Nanobody design against a DUF1233 family excisionase

The target, a DUF1233 family excisionase from Alkalinema sp. RU_4_3 (possibly one domain of it): MNRDLMRGSEVRALLGISKKTLQRYRDDDWHEGIHYFKPKQQCYYNRPLIEDWIRNHGSDPAAHQRAMEAWLKANQTQKRSRG

The starting nanobody, a VHH of 122 residues: QVQLQESGGGLVQAGGSLRLSCAASGTSDRPLLMGWYRQAPGKEREFVATINILRDTYYADSVKGRFTISRDNAKNTVYLQMNSLKPEDTAVYYCAVGPRPRNPYGEDMDYWGQGTQVTVSS

The two are predicted to dock like this:
């Protein structure tokens, strides 16, 4: 089953990074509720936005900002209806 | 501390082909961006091609259609297949890597190799 959400091991495989580097991205580069989520203390990661970050953050940070905003708008009613 | 080892340079006639390789070692993380740059005598170093961990590729206009960049993530190695070589391609070719998202057309890379000479005779 393919999903837009990843667990930490899947992110590490996708990006070829260590747990320490993954934590650094959460702490320094990513926003909870956008790039990753911690329901019940379990981390899940937003594949489309992480891939956009890889592609755009270095060359066009405004494009990544717009991608985050677009994602939030698209998920507002869904997010509210679930709780 | 990342170490980069280039190979595959040499002398080739115009119209010929070469394949450059660069292996990255000394890190547990795969570089998010890997690439090739070149410097001809008396000129500034210039961008040639980069490839990110998602395998998106970026090329200088002067090499589009002739050069192909690829990467083997299991070996932490980036390749540059250079076809239809011209005397203007003569330069020292440098491998470079960035462990964070960088401008794929820029030179803000964190680690650089020592370079390999490519000479294209007419």
């Amino acid at each position: 089953m393919n999903r837009d959400l990843m667990r930490g091991s899947e992110v590490r495989a996708l990006l070829g990074i260590s747990k320490k580097t993954l934590q650094r991205y959460r702490d320094d580069d990513w926003h909870e509720g956008i790039h990753y989520f911690k329901p019940k203390q379990q981390c899940y990661y937003n594949r489309p936005l992480i891939e956009d970050w890889i592609r755009n953050h270095g060359s066009d940070p405004a494009a990544h900002q717009r991608a985050m905003e677009a994602w939030l708008k698209a998920n507002q009613t869904q997010k509210r209806s679930r709780g | 501390q990342v170490q980069l080892q280039e190979s595959g340079g040499g002398l080739v006639q115009a119209g010929g082909s070469l394949r450059l390789s660069c292996a990255a070692s000394g890190t547990s993380d795969r570089p998010l961006l890997m690439g090739w740059y070149r410097q001809a005598p008396g000129k500034e170093r210039e961008f040639v091609a980069t490839i990110n961990i998602l395998r998106d590729t970026y090329y200088a206009d002067s090499v589009k259609g002739r050069f192909t960049i690829s990467r083997d993530n299991a070996k932490n190695t980036v390749y540059l297949q250079m076809n239809s070589l011209k005397p203007e391609d003569t330069a020292v070719y440098y491998c470079a890597v960035g462990p964070r998202p960088r401008n794929p057309y820029g030179e803000d890379m964190d680690y650089w190799g020592q370079g390999t000479q490519v000479t294209v005779s007419s």

The site combines the target's helical residues L14, L15, T21, Y25, D29, E51, W53, I54, R55 and H57 to S59 with a loop running from G16 to S18. Numbering is sequential along each chain and follows no antibody scheme. All structures here are computed, and every effect on binding is a prediction from those modelled interfaces.

At the start, the binder's CDR1 meets the target's loop through D29 and R30, while L32 rests on target I54. CDR2 residues N52, I53, L54 and D56 cover the target's L14, L15, E51, I54 and R55. CDR3 reaches target Y25, D29, W53, I54 and S59. Each round makes one mutation in the binder and compares it with the incumbent, the best design so far.

Round 1 tries P101H in CDR3, and predicted affinity decreases sharply. P101 lies against the target's W53 and I54, whereas the histidine variant has no reliable bound pose. Proline offers a compact nonpolar ring and restrains the backbone, and a larger, polar histidine probably supplies neither the fit nor the stiffness. The starting design remains the incumbent.

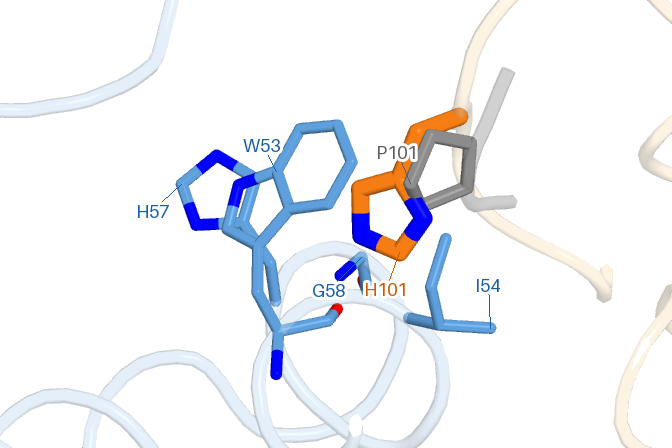
P101H beside target W53, I54, H57 and G58, with the old side chain gray, the new one orange and target residues blue. These views use one predicted model apiece and draw its polar contacts as dashes; the description keeps to bonds found in a majority of the models.

Round 2 makes D56N in CDR2, which is predicted to bind worse. Asparagine still touches the target's R55 but lacks the charge for the aspartate's salt bridge. Binder Y58 gains a hydrogen bond to the backbone of R55, while binder L32, L54 and N103 lose contact with target I54, R55 and S59, respectively. The charge appears to matter, and D56 stays.

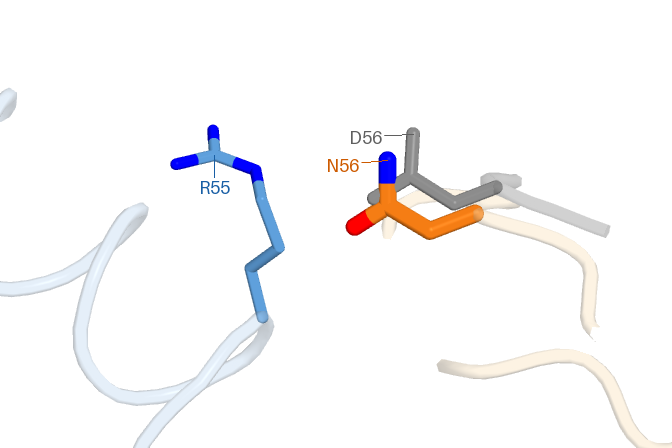
D56N next to the target's R55.

With Y105R in CDR3, round 3 gives a design that is more likely to bind, by the model. Neither tyrosine nor arginine makes a lasting contact with the target, although binder L32 now packs against target W53. Any benefit is presumably indirect, perhaps through how the loops settle. The Y105R design becomes the incumbent.

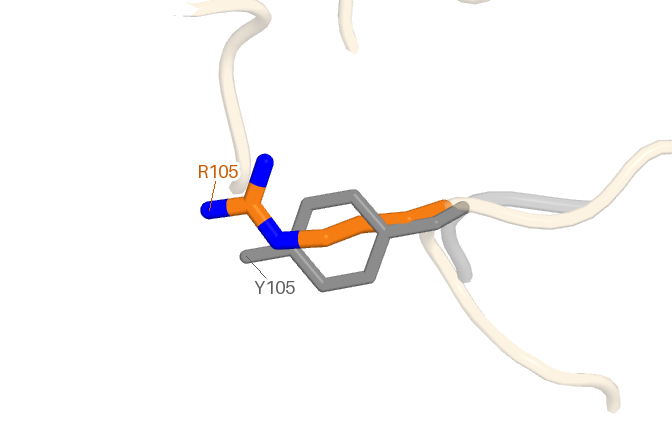
Y105R, with no target residue near enough to be drawn.

Round 4 puts D29Y into CDR1, and the variant is predicted to bind far worse. The binder's aspartate sits against target I17 and T21 and hydrogen-bonds to T21 and the backbone of S18. With tyrosine, the model finds no convincing placement. A small carboxylate suits backbone amides and hydroxyls, and an aromatic ring is unlikely to reproduce those bonds. The mutation is dropped.

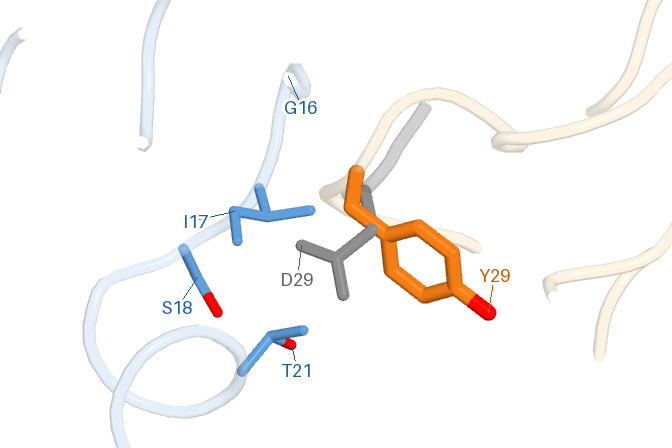
D29Y laid onto the earlier design's pose, near target G16, I17, S18 and T21.

In round 5, L54I in CDR2 brings a large decrease in predicted affinity. The binder's leucine nestles among target L14, E51, I54 and R55, and isoleucine keeps all but R55. The two side chains are equally large and similarly hydrophobic, so shape is the likely issue: isoleucine branches closer to the backbone and may fill the space less well. Leucine is retained.

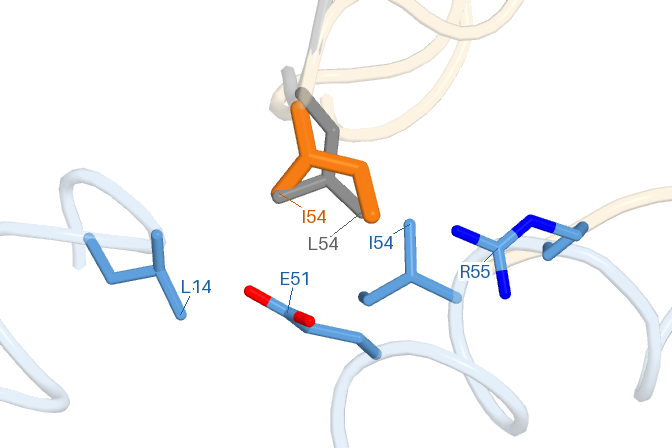
L54I among the target's L14, E51, I54 and R55.

Round 6 tests P101Y, which is much less likely to bind, by the model. The incumbent's proline rests on target W53, and the tyrosine variant cannot be placed with confidence. Aromatic rings can pack well against tryptophan, but this position seems to need proline's small size or its backbone constraint. The incumbent is unchanged.

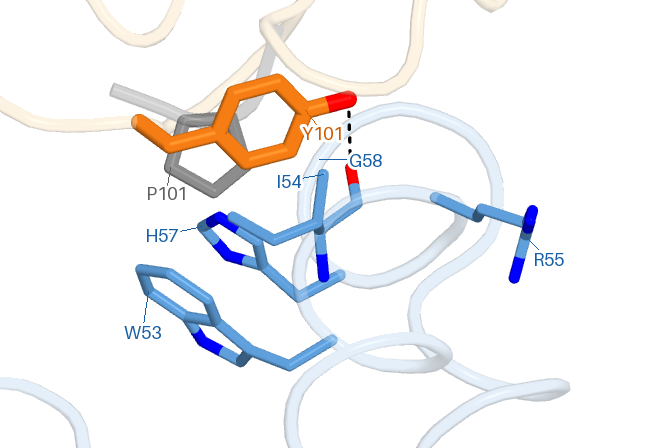
P101Y with target W53, I54, R55, H57 and G58.

L54H follows in round 7, and predicted affinity decreases steeply. Leucine's contacts with target L14, E51, I54 and R55 give way to an uncertain pose. A flat, polar imidazole is probably a poor substitute among these aliphatic surfaces. Together with the isoleucine result, this suggests a need for both leucine's shape and its nonpolar character, and L54 stays.

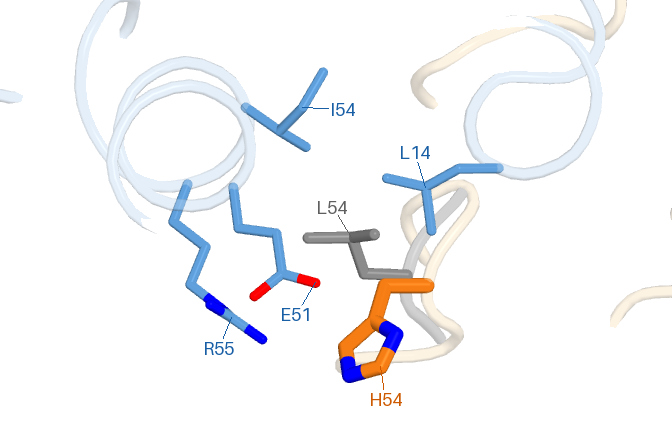
L54H superimposed on the earlier design's pose, with target L14, E51, I54 and R55.

Round 8 applies P101H to the incumbent carrying R105, and the result is again predicted to bind far worse. The proline's packing on target W53 is replaced by no dependable arrangement. Arginine at 105 does not make histidine acceptable to the model, so the mutation is discarded.

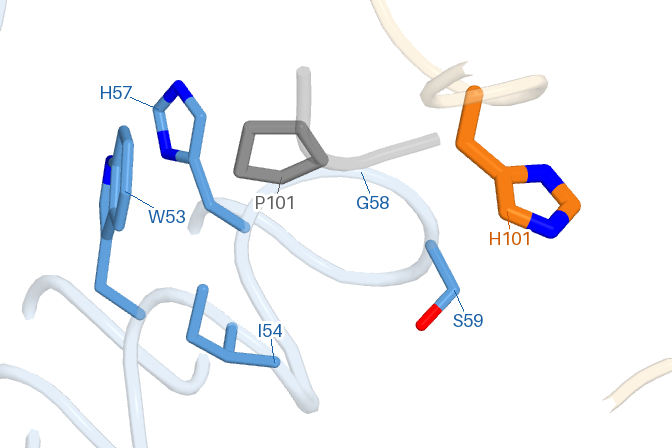
P101H laid onto the earlier design's pose, near target W53, I54, H57, G58 and S59.

For N103G in CDR3, round 9 shows a decrease in predicted affinity. Asparagine lies against the target's S59, while glycine only grazes G58 and S59. Binder L32 picks up a contact with target Y25. Removing the side chain gives up packing and may loosen the loop, either of which could account for the decline. N103 is kept.

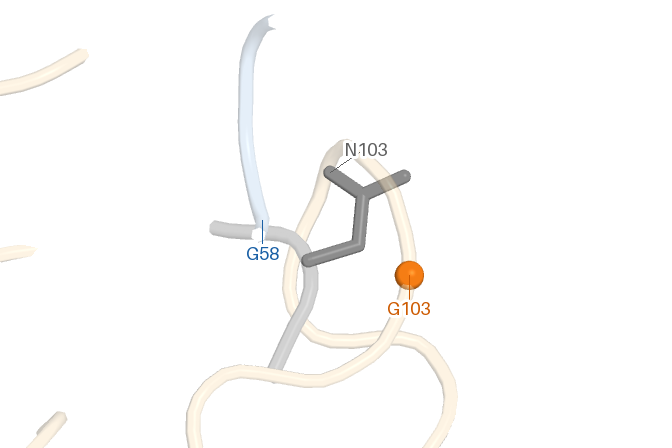
N103G near target G58, with the old binder laid onto the new pose.

Round 10 introduces D29E, and the design is less likely to bind, by the model. Glutamate preserves the packing on target I17 and T21 and the hydrogen bonds to T21 and the S18 backbone, and it adds one to the S18 side chain. Elsewhere, binder L32 loses target W53. The carboxylate seems to hold the pose, but the extra methylene may shift the binder or cost flexibility on binding. Aspartate remains.

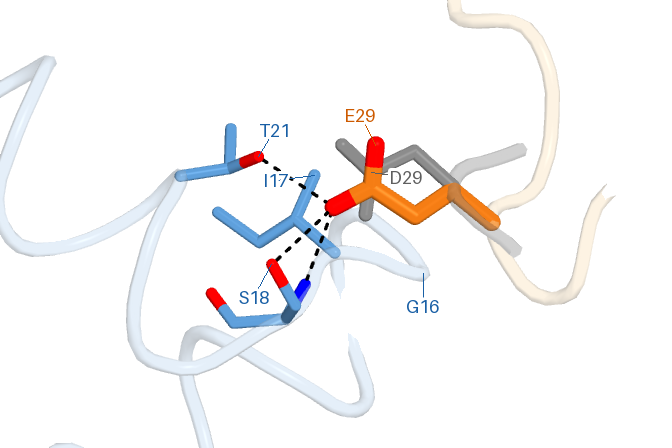
D29E beside the target's G16, I17, S18 and T21.

Round 11 makes D29L, with a large decrease in predicted affinity. The aspartate's contacts with target I17, S18 and T21 disappear into a pose the model cannot settle. Leucine is branched much like aspartate, but its side chain cannot accept hydrogen bonds. Comparison with tyrosine and glutamate points to the carboxylate as the essential feature and its length as a refinement. The incumbent stands.

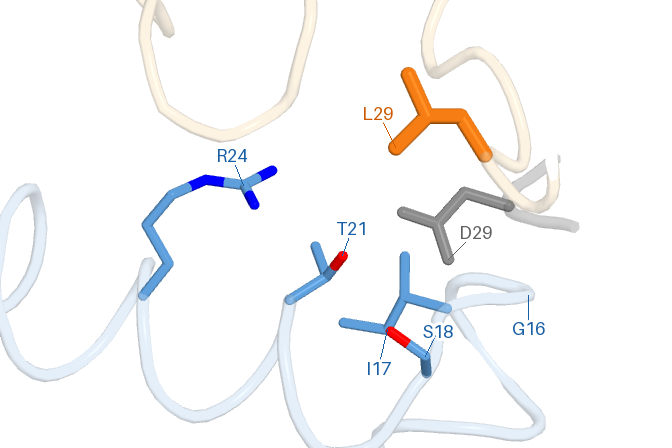
D29L placed on the earlier design's pose, with target G16, I17, S18, T21 and R24.

P104I, the CDR3 mutation of round 12, is predicted to bind worse. Both residues only brush the target's S59. Binder L32 gains target Y25 and binder R100 gains a salt bridge to target D28, but N103 loses its packing on S59. Proline may serve mainly to shape the loop and position its neighbour, and it is retained.

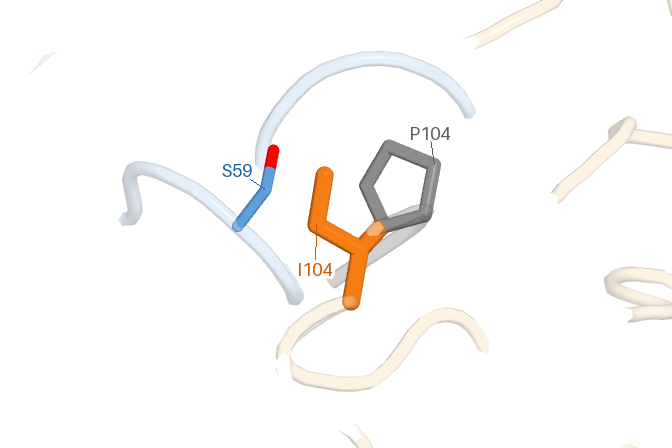
P104I next to target S59.

In round 13, P101K leaves the design far less likely to bind, by the model. Proline's contact with target W53 again yields to an unreliable pose. Lysine is long, flexible and charged, yet it fares like histidine and tyrosine. All three are larger than proline and release its backbone restraint, and these rounds cannot separate the two effects. P101 stays.

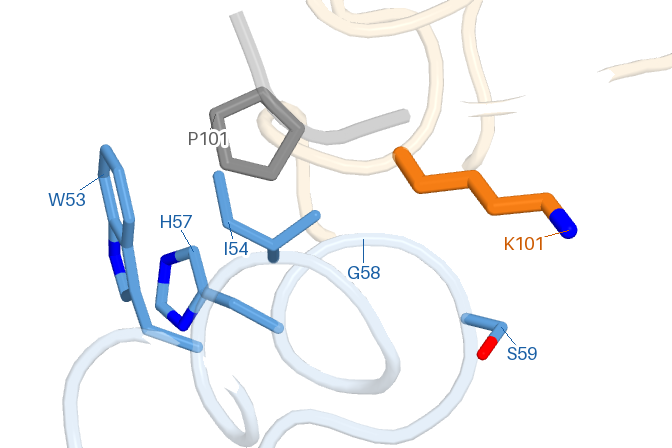
P101K overlaid on the earlier design's pose, near target W53, I54, H57, G58 and S59.

Round 14 tries G98S in CDR3, and predicted affinity increases. Neither glycine nor serine is in steady contact with the target, but binder P101 now also packs against target H57. Serine allows fewer backbone conformations than glycine, so it may steady the base of the loop and help present P101. The incumbent now carries G98S/Y105R.

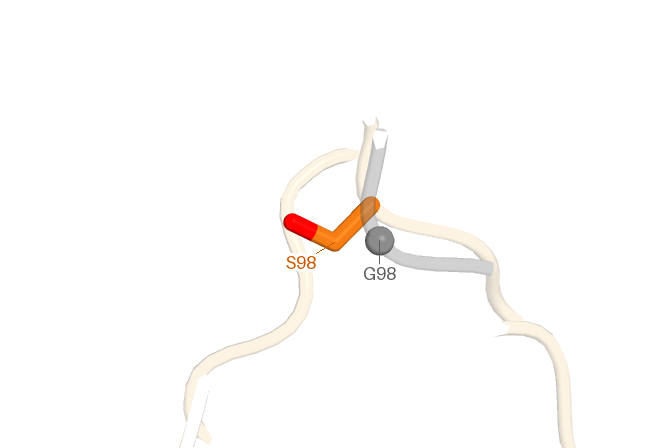
G98S, with no target residue close enough to show.

Round 15 makes R102I in CDR3, and predicted affinity is essentially unchanged. Arginine skims the target's G58 and S59, and isoleucine skims only G58. Binder P101 gains a backbone-to-backbone hydrogen bond with G58, while L32 loses target W53. Tolerance of so different a side chain suggests that this one contributes little. The incumbent keeps R102.

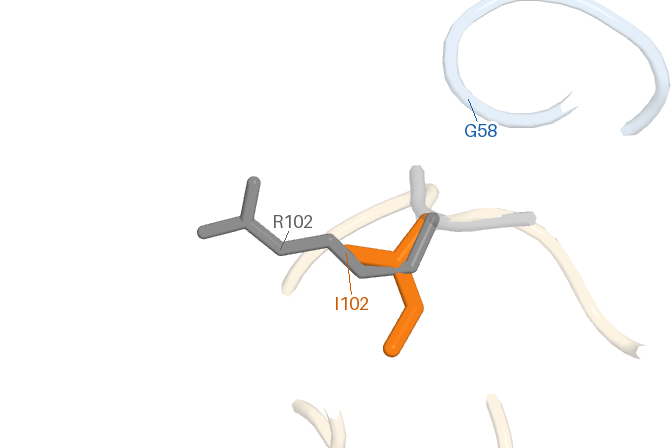
R102I near the target's G58.

With D56L in round 16, the design is predicted to bind much worse. The salt bridge to target R55 becomes simple packing, and binder L54 loses its own contact with R55. Both neutral replacements fall short of aspartate, with nonpolar leucine faring worse than polar asparagine. This fits a preference for a negative partner beside the arginine, and D56 is retained.

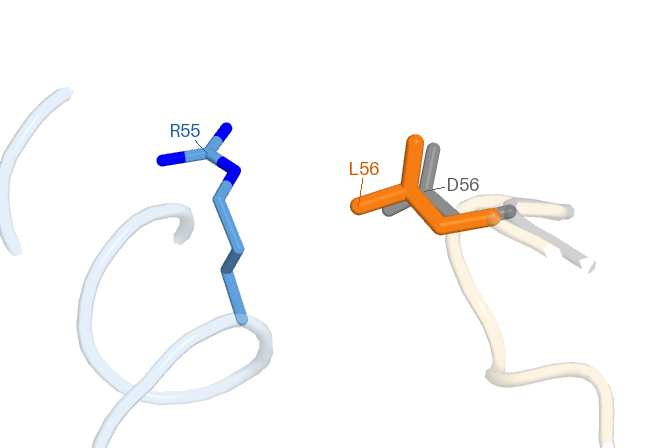
D56L beside target R55.

Round 17 places P31F in CDR1, and the variant is predicted to bind better. Neither residue has a persistent contact with the target, so the contacts do not explain the gain. Replacing proline could alter how CDR1 presents the binder's D29, R30 and L32, though that is conjecture. The mutation is carried forward.

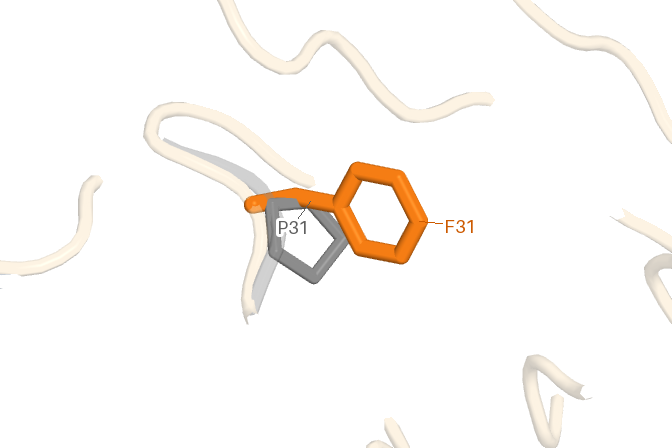
P31F, with no target residue within drawing distance.

The best design overall is P31F/G98S/Y105R. It has a confidently modelled interface and is predicted to bind far better than the start.

Its sequence: QVQLQESGGGLVQAGGSLRLSCAASGTSDRFLLMGWYRQAPGKEREFVATINILRDTYYADSVKGRFTISRDNAKNTVYLQMNSLKPEDTAVYYCAVSPRPRNPRGEDMDYWGQGTQVTVSS

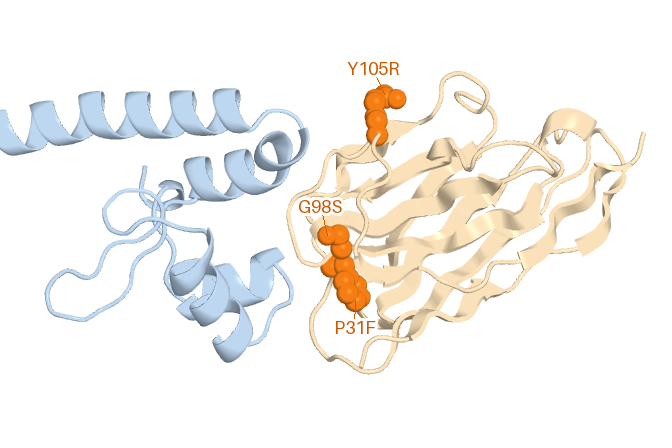
The whole final complex, with the target pale blue, the binder pale orange and the side chains that differ from the start as orange spheres.

For this target, the predictions favor a short carboxylate at binder position 29, hydrogen-bonding to target S18 and T21, and another at 56, paired with target R55. They favor leucine at 54 against target L14, E51, I54 and R55, and proline at 101 against target W53 and H57. Asparagine at 103, resting on target S59, and proline at 104 also beat their replacements.

Other contacts persist in the final model but were never tested by mutation. Binder R30 pairs its backbone with target G16, L32 packs on W53, and N52 and I53 cover the patch formed by target L15 and I54. The backbone of binder P99 hydrogen-bonds to target Y25, and R100 forms a salt bridge with the target's D29.

The predictions argue against removing either binder carboxylate, lengthening the one at 29, reshaping L54, putting larger residues at 101 or trimming 103 to glycine. Position 102 appears more tolerant. Every predicted gain comes from a residue without steady target contact, namely F31, S98 and R105, so the model favors keeping the anchoring side chains and varying the loop positions around them.